The starting design was a 125-residue nanobody resting against a helix of its target, a thioredoxin domain-containing protein. All structures and outcomes described here came from computer models, and none was checked at the bench.

Target sequence: MAMRIHRPREDAEFTFILGMSGVPVLAYFIGTWPKAIEPCRVMDLVVGGIADEYTGRLTAARVDIARCPAATERYGITGAPSYVLLKEGEAVAHGTGPMTIAEMREFVDGHL

Starting nanobody: EVQLVESGGGVVQPGGSLRLSCAASGFTFSKRKLYWYRQAAGIERELIAYIGSRGLIYYVDSVKGRFTISRDNSENTMYLQMNSLRAEDTGLYYCARRKEGSGEIDPSSLEYFHWGQGTLVTVSS

Here is the predicted structure of the unmutated complex.
């Protein structure tokens, strides 16, 4: 089974993903500045595990803060890693900072 | 039951305008994303635009700047304002609502949508 993390290259692709998904979207926002690189790299693994565990119930999107400035502004993202759970394009939950897979599971379960 | 009824199609000259409507019933309109698709003869149905429940909007490149999608939640109606029409815009125009439960994002996976009957737009000189 292919990994279910979408990697939009720009705001239009992210907006497309939000529109086409028939399940909630876990958008995790990553940064490429020095202090963000390692935490975001670790979160790629955590979010990948969550996306696999929640196949059919959740879709994940890896959103680069610099490449998707409109999404970053729309959801009030001020740092990385950050997370927004989206239902019908609406943020139903926000999270910030590194999470373990158990913490991420609790984050998504509270709002599915 | 989900019902979607398109109207407003017709015959226009190149450069002309039309406004399509999609009247919806059978679901909570204000909480759902809605889509416009079109189908030219001999071609698969293609996504044109969608509008989210809170107004997030997406257009495909071929209609950007010429078409405007909008919605009126008090009337349970979605609209497509089509300006600067071209011969290649000729086709059957459908409104759609996505069925529940798929993470698939390929717009050509048409089985994941409820469809209207379509309204015909003909652009000819």
């Amino acid at each position: 089974m292919a990994m279910r993390i979408h990697r939009p290259r720009e705001d239009a692709e992210f907006t497309f993903i939000l529109g086409m998904s028939g399940v909630p979207v876990l958008a995790y926002f990553i940064g490429t500045w020095p202090k963000a690189i390692e935490p975001c790299r670790v979160m790629d693994l955590v979010v990948g595990g969550i996306a696999d565990e929640y196949t059919g119930r959740l879709t994940a999107a890896r959103v680069d803060i610099a490449r998707c400035p409109a999404a970053t502004e729309r959801y009030g993202i001020t740092g990385a890693p950050s997370y927004v759970l989206l239902k019908e394009g609406e943020a139903v939950a926000h999270g910030t900072g590194p999470m373990t897979i158990a913490e991420m599971r609790e984050f998504v379960d509270g709002h599915l | 039951e989900v019902q979607l009824v398109e109207s407003g199609g017709g015959v226009v000259q190149p450069g002309g305008s039309l406004r399509l409507s999609c009247a919806a019933s059978g679901f909570t309109f204000s909480k759902r994303k809605l889509y416009w698709y079109r189908q030219a003869a001999g071609i698969e149905r293609e996504l044109i635009a969608y509008i989210g429940s809170r107004g997030l909007i997406y257009y495909v490149d071929s209609v950007k700047g010429r078409f405007t999608i909008s919605r009126d939640n008090s009337e349970n109606t979605m609209y497509l304002q089509m300006n600067s029409l071209r011969a290649e815009d000729t086709g059957l125009y459908y409104c759609a609502r996505r069925k529940e439960g798929s993470g698939e994002i390929d717009p050509s996976s048409l089985e994941y949508f409820h469809w209207g009957q379509g309204t015909l737009v003909t652009v000819s000189s």

Residues are numbered sequentially along each chain, without an antibody scheme. The binder's K33, Y35, Y50 and R98 hydrogen-bonded to the target backbone between T15 and S21, where the helix runs into a loop. Binder L47, L56, Y58, I105 and P107 lay against nearby target residues, including T15, F16 and M20. The CDR3 backbone bonded to target G22, while binder R54 formed a salt bridge with target E90. Each new design mutated the best nanobody so far, called the baseline.

Y50H+R98Y+G103Y ranked far lower than the start. Binder Y50 had bonded to the backbone of target T15 and G19, and R98 to that of M20. Replacing both while adding bulk at a glycine may have spoiled the fit, but the model gave no reliable pose to inspect.

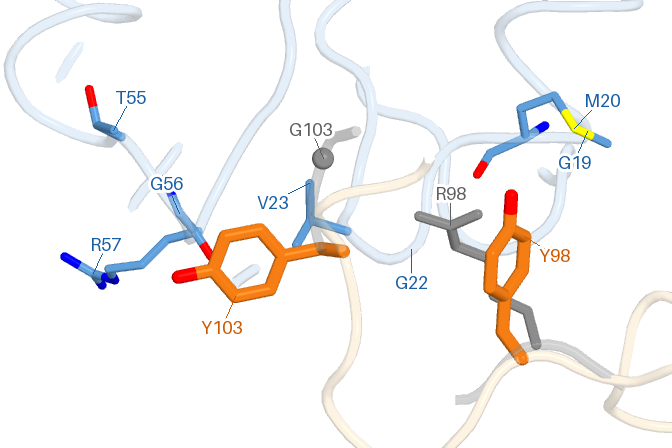
G103Y and R98Y near target G19, M20, G22 and G56, with old side chains gray, new ones orange and target residues blue. Here and below, any dashes link polar atoms that lie close in one sampled model; the discussion ignores those that don't recur across predictions.

Y35I+L56Q+Y58N was also far inferior by the score. Isoleucine cannot make the hydrogen bond that binder Y35 had made to target G19, and polar amides probably gave poorer cover to target T15, F16 and L18. The binder's placement became uncertain.

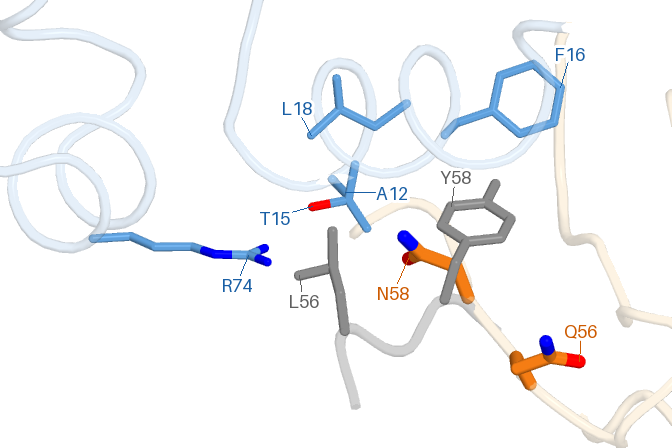
Y58N and L56Q beside target T15, F16, L18 and R74.

I57T+E104P+I105L ranked higher and became the baseline. Binder L105 kept the contacts with target H6, M20 and S21 and also reached I17, while T57 and P104 only grazed the target. Binder S102 traded its backbone bond with target G22 for contact with G56. CDR3 may have settled more snugly, though no single mutation could be credited.

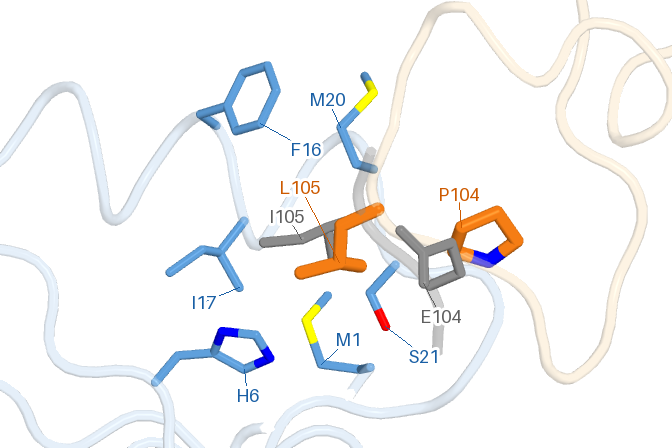
I105L and E104P with target H6, I17, M20 and S21.

K33T+L105I was predicted to be very harmful. Binder T33 bonded to target E88 but lost the lysine's bonds to the backbone of L18, G19 and S21, and binder G101 lost its bond to target G22. Since I105 kept the leucine's contacts, the likelier cause was threonine's short reach.

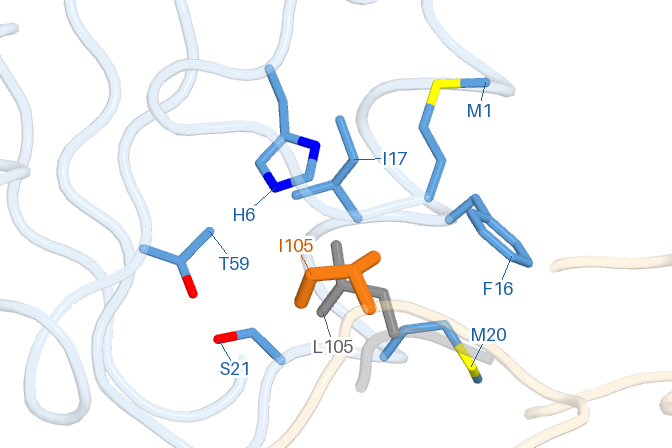
L105I among target H6, I17, M20, S21 and T59.

With S53H+L56E, the design ranked far lower and could not be placed with confidence. Binder L56 had rested on target T15 and R74, and glutamate may have suited that spot poorly despite the nearby positive charge. Histidine might also have crowded target E88 and E90, which the serine had only brushed.

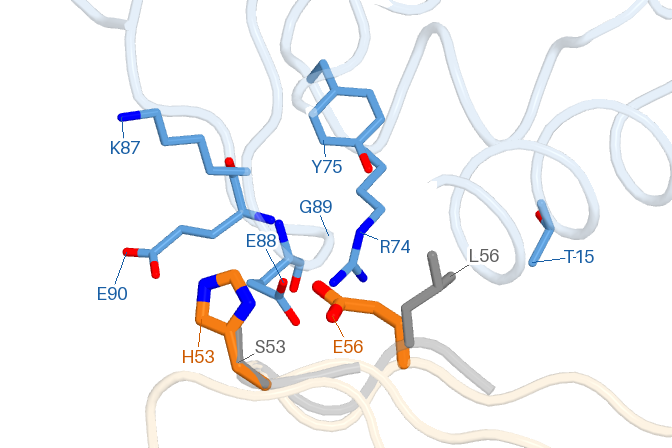
L56E and S53H near target T15, R74, E88 and E90.

Y50V+P107H was much less likely to bind, by the model, which found no convincing pose. Valine removed the ring lying over target T15 and G19, and histidine replaced a compact proline touching target F16 and M20. Either could have weakened the packing along the helix.

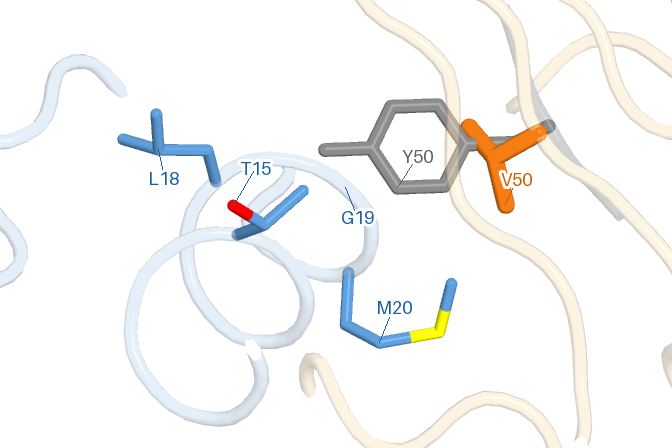
Y50V opposite target T15, L18, G19 and M20.

G52I+R54E+Y58H ranked about level with the baseline and was not kept. Binder I52 gained packing against target T15, L18 and G19, while H58 had no stable contact and Y50 let go of target T15. The salt bridge from position 54 to target E90 vanished, but binder K31 formed one instead. Gains and losses plausibly cancelled.

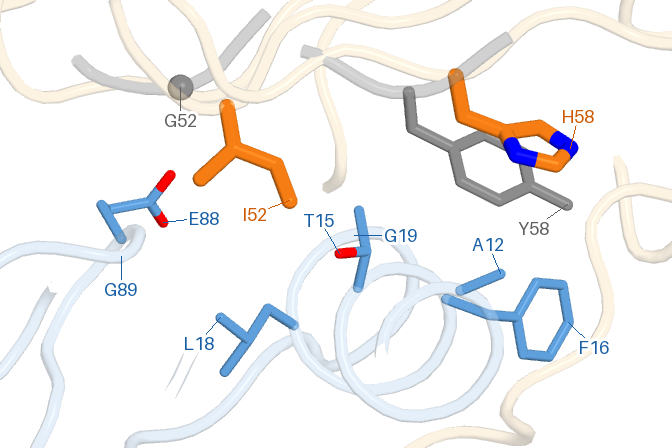
G52I and Y58H along target T15, F16, L18 and G19.

The model judged R32L+Y35D very harmful and offered no dependable structure. Leucine could not keep binder R32's salt bridge with target E88. Aspartate replaced a ring that had covered target G19 and M20, and unlike tyrosine it normally cannot donate a hydrogen bond to a backbone carbonyl.

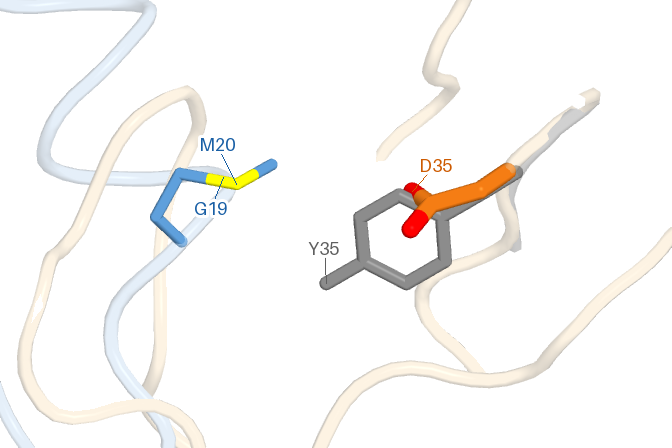
Y35D next to target G19 and M20.

Y35I+Y50H ranked far lower, again with its pose unresolved. Both binder tyrosines had packed against target G19 and bonded to its backbone. Their size and reach probably mattered, although changing them together hid which counted more.

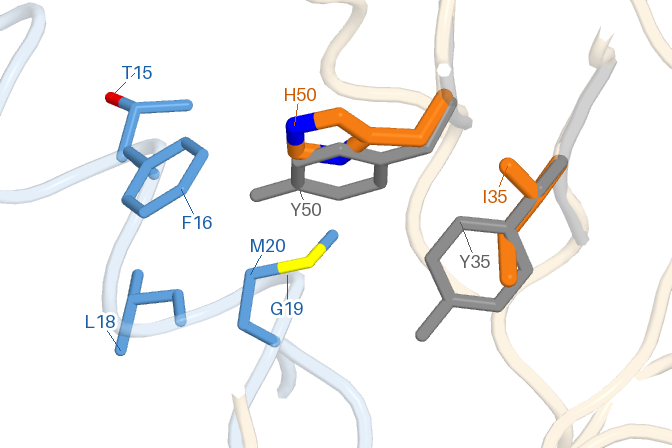
Y50H and Y35I facing target T15, G19 and M20.

By the score, K33H+E100Q was far inferior. No trustworthy pose emerged, but binder E100 had only skimmed target G22, so suspicion fell on position 33. Histidine is shorter than lysine and mostly uncharged, making it an unlikely substitute at the backbone of target L18, G19 and S21.

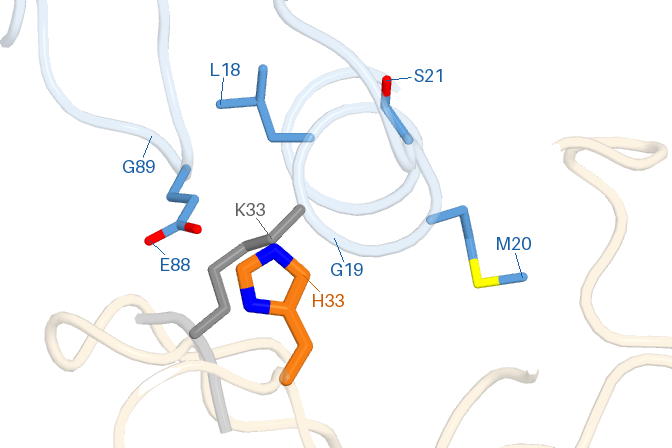
K33H near target L18, G19, S21 and E88.

G52E+R98G+L105Y ranked far lower as well. It put an acid near target E88, removed the arginine bonded to target M20, and enlarged the side chain tucked against target H6 and I17. Without a credible pose, any of these could have been responsible.

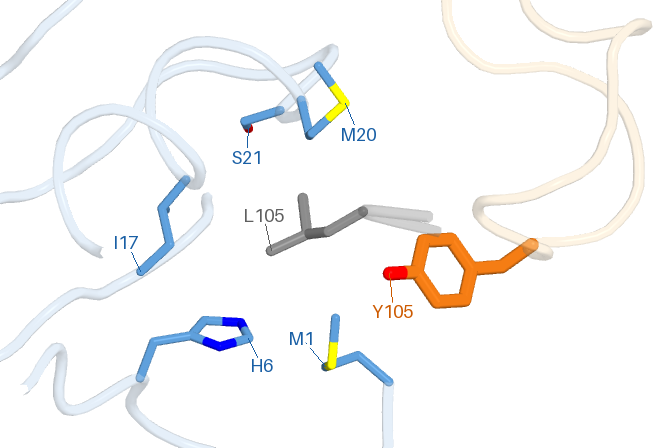
L105Y beside target H6, I17, M20 and S21.

K33R+L105I was superior by the score, and both mutations were carried forward. Binder R33 kept the backbone bonds to target L18, G19 and S21 and added a salt bridge with E88. A helix's C-terminal end exposes carbonyl oxygens, and arginine's broad, positive tip seemed able to serve these and the acid together. The restored I105 exchanged target I17 for F16. Arginine was the likelier contributor, though it was not tested alone.

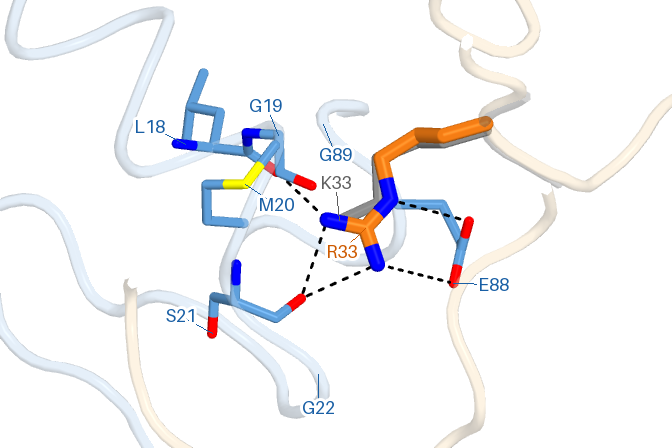
K33R with target L18, G19, S21 and E88.

R54Y+G103A ranked lower than this new baseline. Binder Y54 leaned on target G89 and E90 but lost the salt bridge and backbone bond to E90, while A103 made no lasting contact. A new bond from binder S53 to the backbone of target E88 apparently did not compensate.

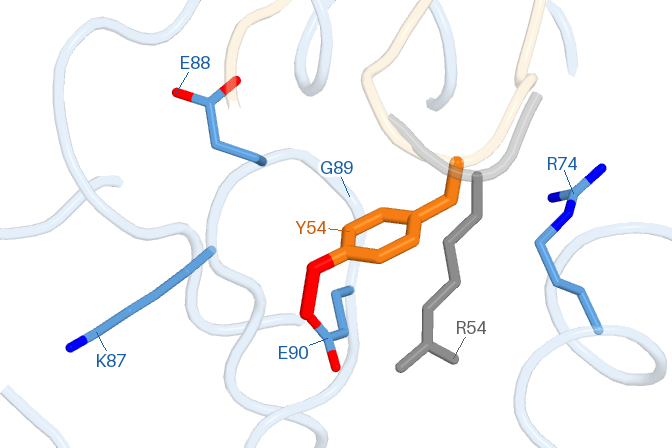
R54Y near target E88, G89 and E90.

Y50F+S53N+L56F was predicted to be harmless but no real improvement, so the baseline stayed. Binder F50 gave up the tyrosine's hydrogen bonds yet spread onto target F16 and M20. Binder F56 left target R74 for L18 and G89, and N53 kept a bond to target E90. This suggested that the ring at position 50 mattered more than its hydroxyl.

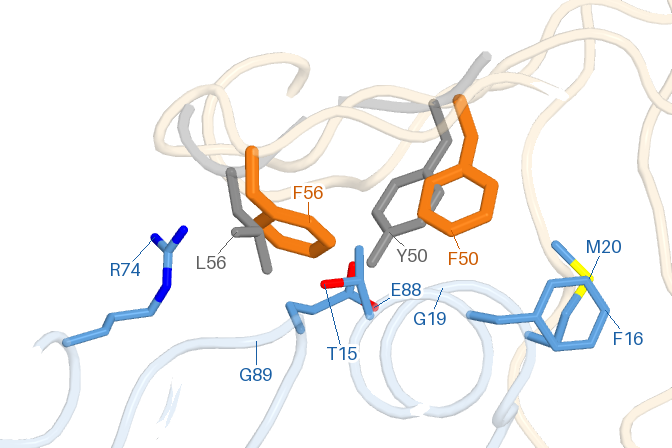
Y50F and L56F against target T15, F16, G19, M20 and G89.

G103A+P104D was more likely to bind, by the model, and became the baseline. Binder A103 now touched target G56, while S102 left that residue and regained its backbone bond to target G22. Binder D104, like the proline, hardly met target M20. Alanine had made no such contact alongside P104, so the two mutations may have reshaped the loop together.

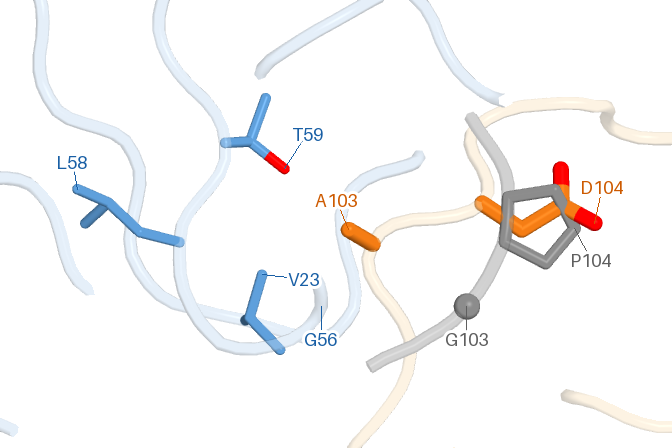
G103A and P104D near target V23, G56, L58 and T59.

I105L+P107S ranked lower and was dropped. Binder L105 added target I17 and S107 still touched target F16, but A103 lost target G56. These contacts explained little, though losing proline's rigidity may have loosened CDR3.

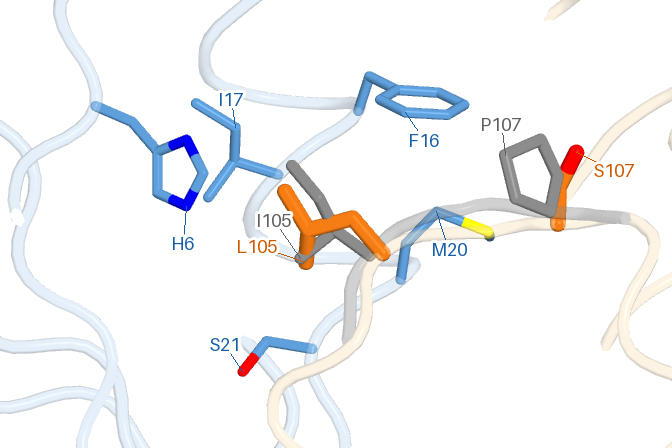
I105L and P107S beside target H6, F16, I17 and M20.

The best design overall was K33R+I57T+G103A+E104D relative to the start, with position 105 back at isoleucine. It ranked far higher than the starting nanobody, and its interface was predicted with confidence.

Final nanobody: EVQLVESGGGVVQPGGSLRLSCAASGFTFSKRRLYWYRQAAGIERELIAYIGSRGLTYYVDSVKGRFTISRDNSENTMYLQMNSLRAEDTGLYYCARRKEGSADIDPSSLEYFHWGQGTLVTVSS

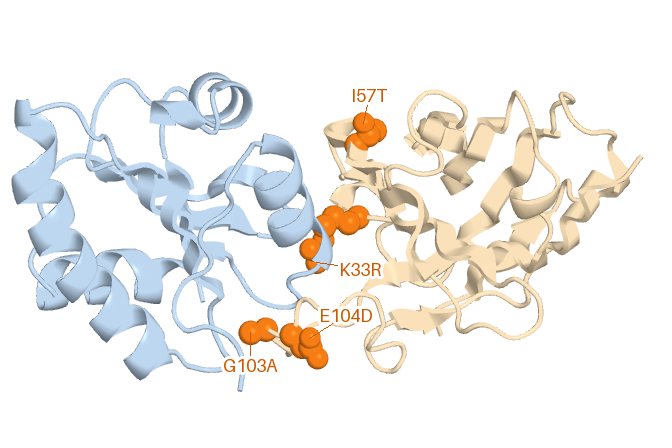
The final complex, with the target pale blue, the binder pale orange and side chains that differ from the start as orange spheres.

For this target, the predictions favored a binder that hydrogen-bonds to the backbone around the helix end and pairs with the neighboring acids. That meant a long, positive side chain at binder position 33, preferably arginine, supported by Y35 and R98, with R32 and R54 facing target E88 and E90. Along the helix, they favored an aromatic ring of tyrosine's or phenylalanine's size at binder position 50, a hydrophobic residue at 56, isoleucine or leucine at 105 and proline at 107. A small residue at 103 suited a CDR3 whose backbone met target G22. Because mutations always came in groups, the warnings are inferences too: avoid shortening 33, 35, 50 or 98, making 56 polar, putting bulky rings at 103 or 105, or leaving target E90 without a positive partner.